The target is the hydrogenase maturation factor HypA from Fastidiosibacteraceae.

Target sequence: MHEFSLCQSVITIVLDKAKSMGYEAQAVRQIELGVGQLAGVDIESMRFWFPVAAKDTPLVQSILNIAIKPAWAHCLTCTHDYQLSRFYDACPKCQSHDKEILTGQDMLVEKIEFVTSE

Starting nanobody, numbered sequentially along the chain: QVQLVESGGGVVQPGRSLRLSCAASGSISNIILEGWYRQAPGKQRELVASITIGSGSTNYADSVKGRFTISRDNSKNTMYLQMNSLKPEDTAVYYCYAKKGRRLPTGLNIIVPYWGQGTQVTVSS

Predicted complex (target, then binder):
């Protein structure tokens, strides 16, 4: 299960980050995760598997919030920047498929919220 | 595990210059972007300048274009912000930041941001 393994990776990263910030792992309340449109990630599957992956970890009480991030490309033919929903979408200005993906292929741990205020 | 340490802040008169440094240490492989943010009292943190690792492409906020220059010394893993023609409006805490990619076996990157503690820059007569 691809998204289950992704949830495990996110949990590991969040635990490492919380430790480096000096927080107890159980203090993590909420994780804000940005997921690129072109990341190849099934968002609903991640939402389903996150509580299962977190069950026997310090993050068992935490909430995963996912925001989809638009993908953007730079056309290498006409230099137009454009939003795309699929990797093979063409430049809307010149119809070229020759492009550099600028954003939208990655996941980003945007924010970790903790139960204890500072 | 990336540690970012800023230095070079201080109090200066308008029109003068400062050079900020940000030294990166720890697990610094796969850093994809570095930059500077600033936060003035009562305001939101805002991007000042960034540099993409590899391409060297830079980006600047409009308010600092032509006055500030971001650069990097790869041999020292240190980033610099040269701040010229300083104005009272540049008064803020300046934070360096880095984005690190953690590549999974599937090829997907998970991007994790890291921040320094900040250095105060005050521009006043």
């Amino acid at each position: 299960m691809h998204e289950f393994s992704l949830c495990q990776s996110v949990i590991t990263i969040v635990l490492d980050k919380a430790k480096s910030m000096g927080y107890e792992a159980q203090a993590v309340r909420q994780i804000e995760l940005g997921v690129g449109q072109l990341a190849g990630v099934d968002i609903e599957s991640m939402r389903f598997w996150f509580p299962v992956a977190a069950k026997d970890t310090p993050l068992v009480q935490s909430i995963l919030n996912i925001a989809i991030k638009p993908a953007w490309a730079h056309c290498l033919t006409c230099t137009h920047d454009y939003q795309l929903s699929r990797f093979y979408d063409a430049c809307p200005k010149c119809q070229s498929h020759d492009k550099e993906i600028l954003t939208g292929q990655d996941m980003l741990v945007e924010k970790i919220e903790f139960v204890t205020s500072e | 595990q990336v540690q970012l340490v800023e230095s070079g802040g201080g109090v200066v008169q308008p029109g003068r210059s400062l050079r900020l440094s940000c030294a990166a240490s720890g697990s610094i492989s796969n850093i994809i972007l570095e930059g500077w943010y600033r936060q003035a009292p009562g305001k939101q943190r805002e991007l000042v300048a960034s540099i993409t690792i590899g391409s060297g492409s830079t980006n600047y906020a409009d308010s600092v274009k032509g006055r500030f220059t971001i650069s990097r010394d790869n041999s020292k893993n240190t980033m610099y912000l040269q701040m010229n023609s300083l104005k009272p409006e540049d008064t803020a805490v300046y934070y360096c930041y880095a984005k690190k990619g953690r590549r999974l076996p599937t090829g997907l990157n998970i991007i994790v941001p890291y921040w320094g503690q900040g250095t105060q820059v005050t521009v006043s007569s």

All structures and binding changes described here are computational predictions, not observations.

The Arg102Ala/Leu108Thr/Asn109Ile/Ile111Val variant is predicted to bind far less strongly than the starting baseline. Originally, these CDR3 residues supply a salt bridge from Arg102 to target Asp16, nonpolar contacts from Leu108 and Ile111, and backbone hydrogen bonds to the target's Met107 and Val109. The variant cannot be placed reliably, though its shorter side chains plausibly give up too much contact.

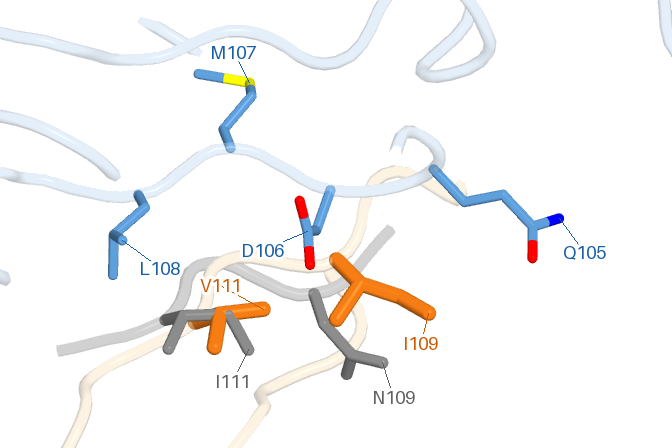
Ile111Val and Asn109Ile near target Asp106, Met107 and Leu108, with old side chains gray, new ones orange and target residues blue. The close-ups each come from a single predicted structure, whose polar contacts are dashed; some don't hold up in repeat predictions, and the text doesn't count them.

With Asn109Thr/Ile111Lys, predicted affinity rises. Both positions keep their backbone hydrogen bonds to the target strand. Lys111 gives up isoleucine's contacts with target Met107 and Leu108 but forms a salt bridge with Asp106, while binder Lys99 now touches target Leu108. The charge pairing is a likely contributor, although threonine's preference for extended backbones could also help. This becomes the baseline.

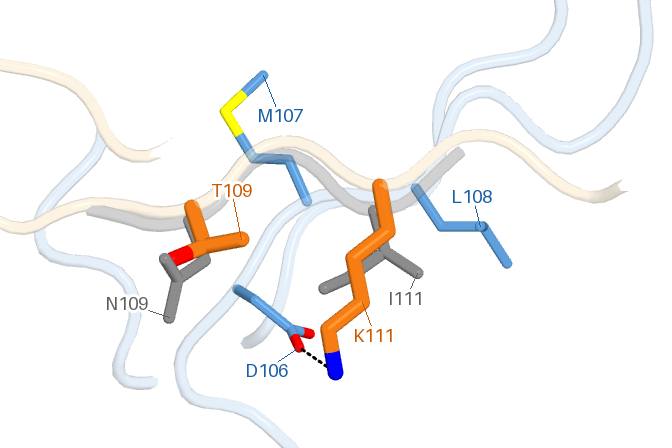
Ile111Lys and Asn109Thr beside target Asp106, Met107 and Leu108.

Thr109Val/Tyr114Pro seems to hurt predicted binding badly. In the baseline, Thr109 bonds to the backbone of target Met107, and Tyr114 rests against Lys17 on a target helix. No dependable pose emerges. Proline removes the aromatic ring and restricts the backbone, which may disturb the end of CDR3.

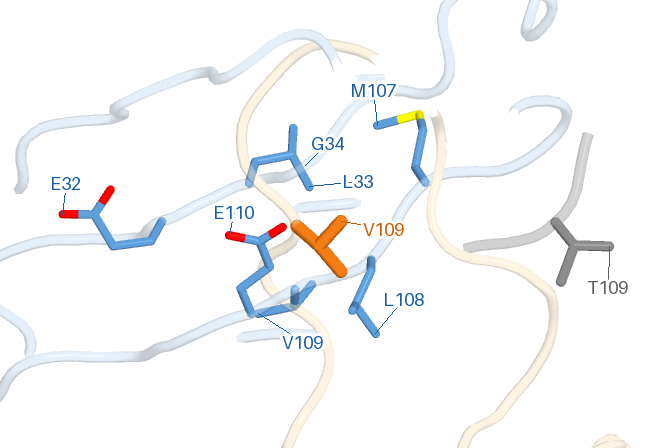
Thr109Val, overlaid on the baseline pose, near target Met107, Leu108 and Val109.

The Arg102Glu/Leu104Glu/Ile110Phe/Pro113Val change is predicted to weaken binding sharply. The original residues line the target helix at Ser9, Ile13 and Lys17, with Ile110 also reaching Met107. The variant's position is uncertain, but two new acids near target Asp16, or a bulky ring between helix and strand, could be unfavorable.

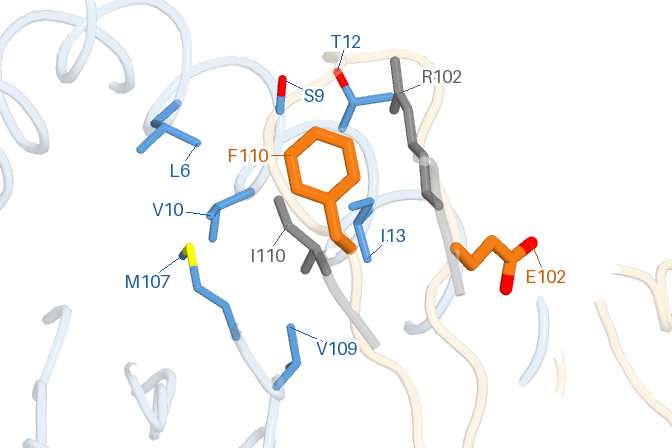
Ile110Phe and Arg102Glu, overlaid on the baseline pose, near target Ser9, Ile13 and Met107.

The Thr109Lys/Tyr114Asp variant is expected to bind much less strongly. Pairing lysine with target Asp106 and aspartate with target Lys17 looks reasonable on paper, yet no trustworthy complex results. Tyrosine's broad contact with Lys17 may be worth more than an opposite charge, though the lysine could equally be responsible.

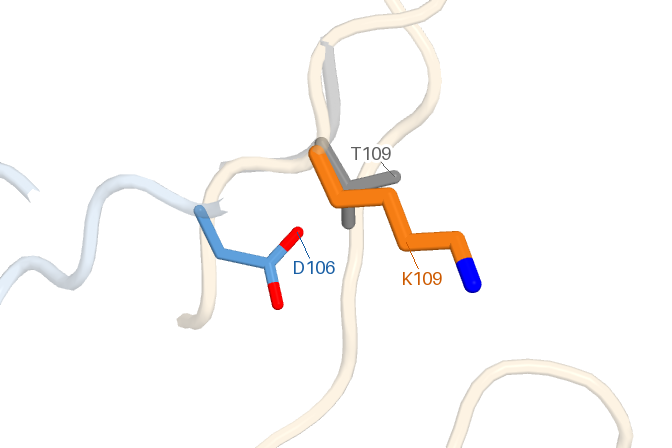
Thr109Lys beside target Asp106.

With Leu33Glu/Lys99His/Arg102Phe/Tyr114Trp, computed affinity rises. Trp114 extends tyrosine's contact with target Lys17 to Ser20. Phe102 meets target Ile13 as arginine did, now with a wholly nonpolar side chain. His99 keeps the contact with target Leu108, and binder Pro113 joins it. Position 33, in CDR1, has no lasting target contact before or after. Better coverage of the helix may explain the gain, and all four substitutions enter the baseline.

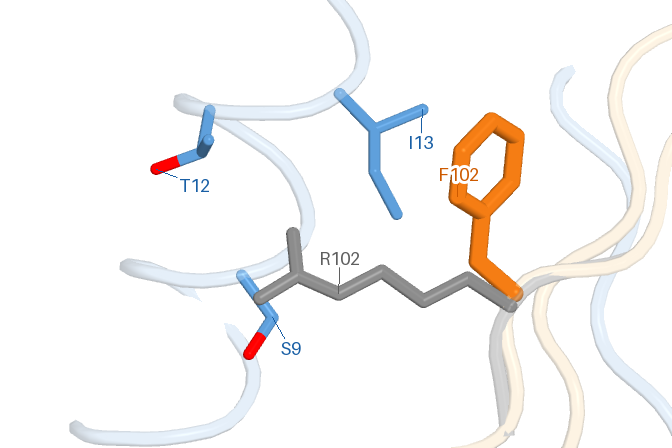
Arg102Phe near target Ser9, Thr12 and Ile13.

Leu108Ile/Thr109Asn/Ile110Tyr/Pro113Gln appears very damaging to predicted binding. In the baseline, binder Leu108 nestles among target Leu6, Ala39, Asp106 and Met107, while Ile110 spans Ile13 and Met107. The variant has no well-defined pose. Reshaping both hydrophobic side chains while removing a rigid proline may be more than the loop can accommodate.

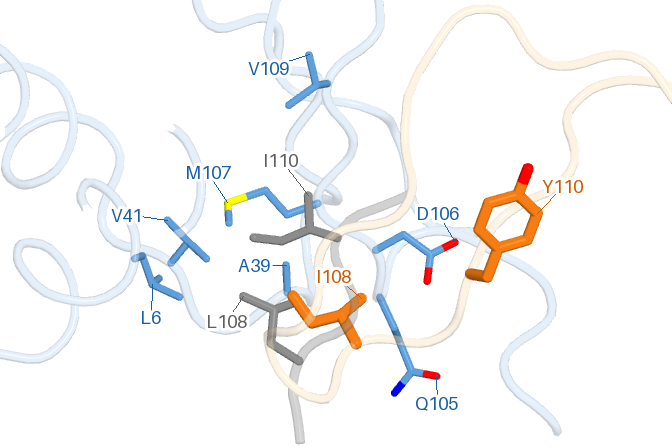
Leu108Ile and Ile110Tyr near target Leu6, Ala39 and Met107.

The Leu108Tyr/Thr109Leu change is about neutral for predicted binding. Tyr108 retains target Leu6 and Met107, trades Ala39 and Asp106 for Val41, and hydrogen-bonds to the Gly40 backbone. Leu109 keeps its backbone bond and touches target Asp106. Binder Ile110 gains target Leu6, but binder Thr106 loses target His2. Gains and losses apparently cancel, and the baseline stays.

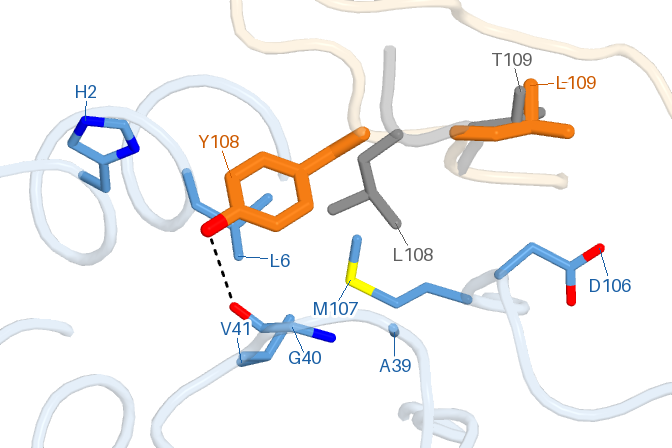
Leu108Tyr and Thr109Leu near target Leu6, Gly40, Val41 and Met107.

The His99Lys/Lys111Ile variant is predicted to bind less strongly. Ile111 preserves the backbone bonds and still touches target Asp106 and Leu108, but cannot form the salt bridge. Binder residues 99 and 113 both lose target Leu108. Either loss could matter, even with the strand pairing intact.

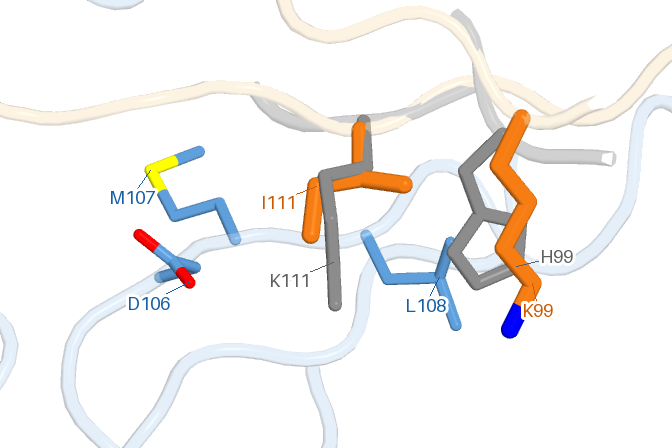
Lys111Ile and His99Lys near target Asp106, Met107 and Leu108.

With His99Ile/Lys111Met, predicted affinity falls steeply. Methionine resembles an uncharged lysine: it keeps the backbone bonds and adds contact with target Met107, but forfeits the Asp106 salt bridge. Ile99 and binder Pro113 are out of steady contact with target Leu108. The contacts do not explain why this drop exceeds the previous one.

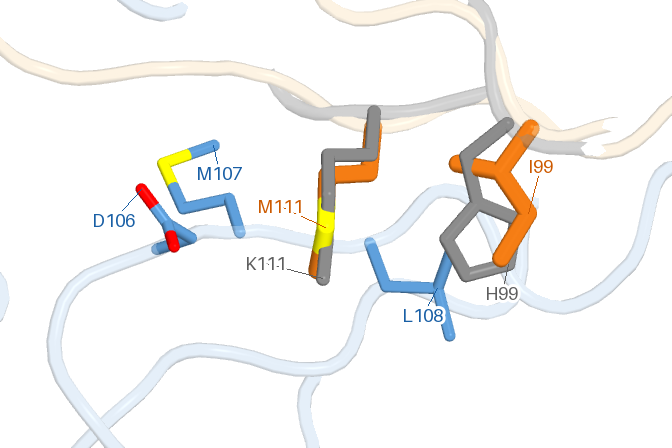
Lys111Met and His99Ile near target Asp106, Met107 and Leu108.

Phe102His/Lys111Phe looks strongly detrimental to predicted binding. It puts a more polar ring at the position facing target Ile13 and removes the charge that paired with target Asp106. Both seem poor chemical matches, but the model cannot settle on a pose that would show their effects.

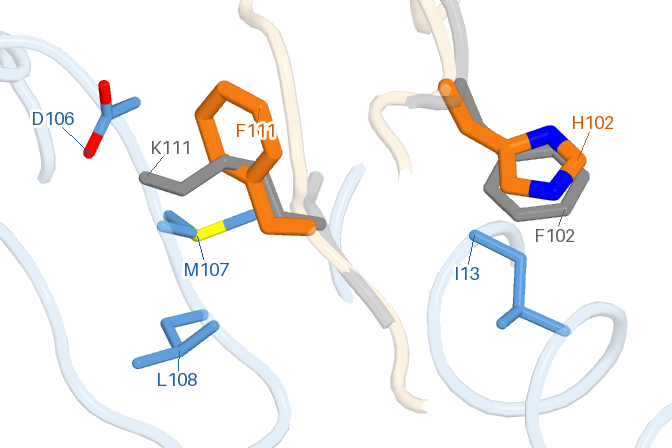
Lys111Phe and Phe102His near target Ile13, Asp106 and Leu108.

The Leu108Ser/Pro113Lys change is expected to hurt binding. Serine exchanges leucine's hydrophobic contacts for a hydrogen bond to the target's Gln105 backbone. Lys113 keeps the backbone bond to target Lys17 but loses Leu108. Elsewhere, binder His99, Leu104 and Thr106 lose their contacts. New ones, including a salt bridge from binder Lys100 to target Asp16, apparently cannot compensate.

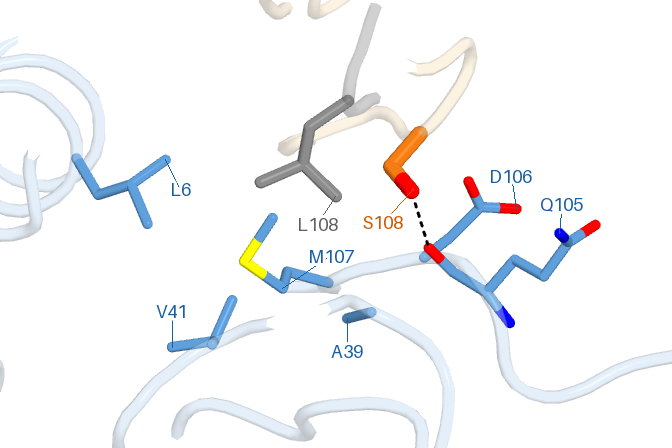
Leu108Ser near target Leu6, Ala39, Gln105 and Met107.

The His99Pro/Phe102Trp variant is predicted to bind far more weakly. Trp102 touches target Ile13 just as phenylalanine does, gaining no new partner from its larger ring. Pro99 loses target Leu108 and may also distort the base of CDR3, although the contacts alone do not account for so large a decline.

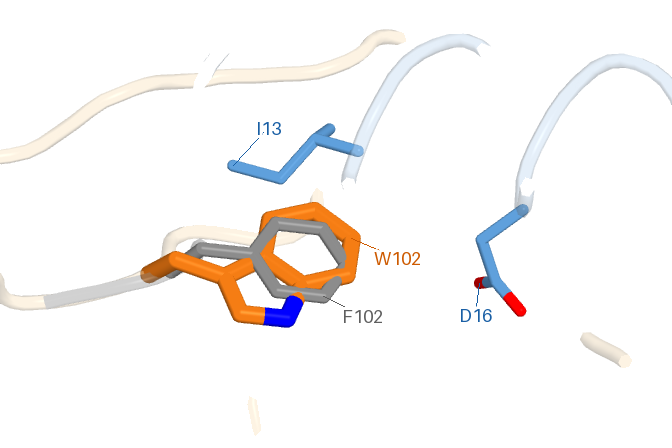
Phe102Trp near target Ile13 and Asp16.

With Phe102Tyr/Leu108Pro/Thr109Gln/Pro113Thr, modelled affinity drops substantially. Much survives: Tyr102 meets target Ile13, Pro108 still occupies the patch around target Leu6, and positions 109 and 113 keep their backbone bonds. Thr113 loses target Leu108, and binder Thr106 loses target His2. These modest differences suggest an additional cost, perhaps strain from relocating a proline.

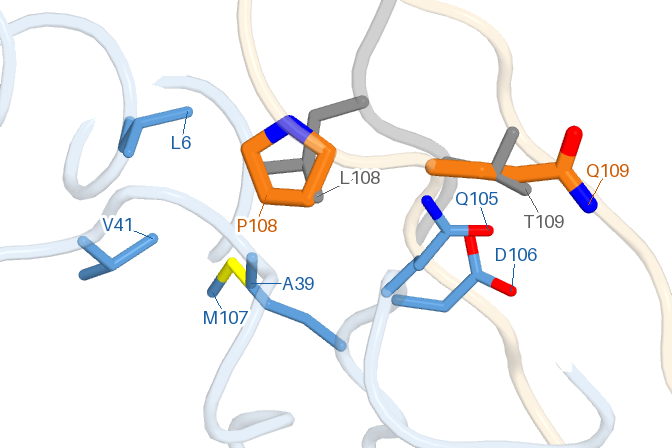
Leu108Pro and Thr109Gln near target Leu6, Ala39, Val41 and Met107.

Thr106Tyr/Ile110Tyr seems to harm predicted binding severely. Large rings replace the threonine touching target His2 and the isoleucine between target Ile13 and Met107, and the binder's placement becomes unreliable. Every variant with an aromatic residue at 110 behaves this way, suggesting limited room, though each carries other substitutions.

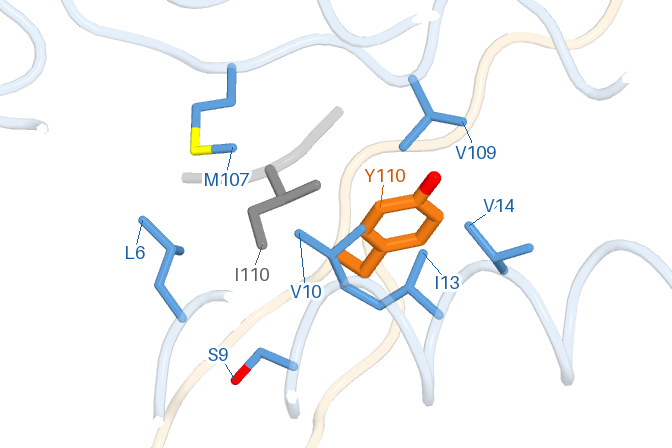
Ile110Tyr, overlaid on the baseline pose, near target Val10, Ile13 and Met107.

The Gly54Ser/His99Lys/Lys111Ile/Trp114Tyr change is predicted to hurt binding. As with His99Lys/Lys111Ile alone, the salt bridge to target Asp106 disappears, along with the contacts of binder residues 99 and 113 with target Leu108. Tyr114 keeps target Lys17 but misses Ser20. Position 54, in CDR2, makes no persistent target contact either way. The shared pair of substitutions may account for most of the decline.

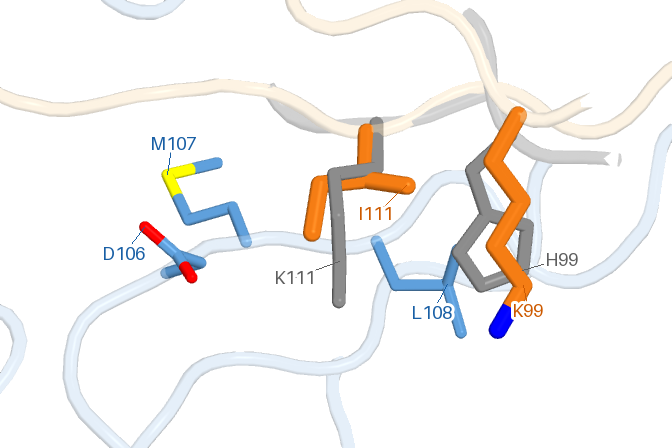
Lys111Ile and His99Lys beside target Asp106, Met107 and Leu108.

The best design is the standing baseline, Leu33Glu/Lys99His/Arg102Phe/Asn109Thr/Ile111Lys/Tyr114Trp. It is predicted to bind far more strongly than the starting nanobody, with a confidently modelled interface.

Final sequence: QVQLVESGGGVVQPGRSLRLSCAASGSISNIIEEGWYRQAPGKQRELVASITIGSGSTNYADSVKGRFTISRDNSKNTMYLQMNSLKPEDTAVYYCYAHKGFRLPTGLTIKVPWWGQGTQVTVSS

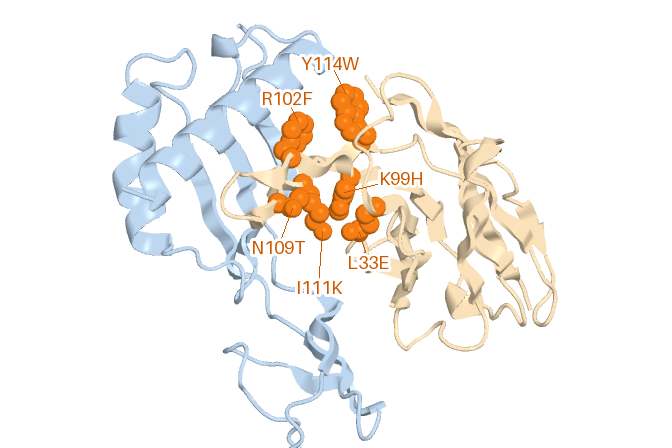
The final complex, with the target pale blue, the binder pale orange and side chains that differ from the start as orange spheres.

The predictions favor a CDR3 that pairs with the target's strand while covering the neighboring helix. Binder positions 109 and 111 provide backbone bonds to target Met107 and Val109, and lysine at 111 adds a salt bridge to Asp106. Position 108 suits leucine, or possibly tyrosine, against target Leu6 and Met107, and 110 suits isoleucine between target Ile13 and Met107. Along the helix, the preferred residues are Phe102 against target Ile13 and Trp114 against Lys17 and Ser20. His99 and Pro113 together cover target Leu108.

The predictions disfavor uncharged residues at 111, aromatic rings at 110, short side chains at 108, replacing Pro113, and new prolines in CDR3. Because every variant combines substitutions, these preferences are inferences, and none is established for a single position.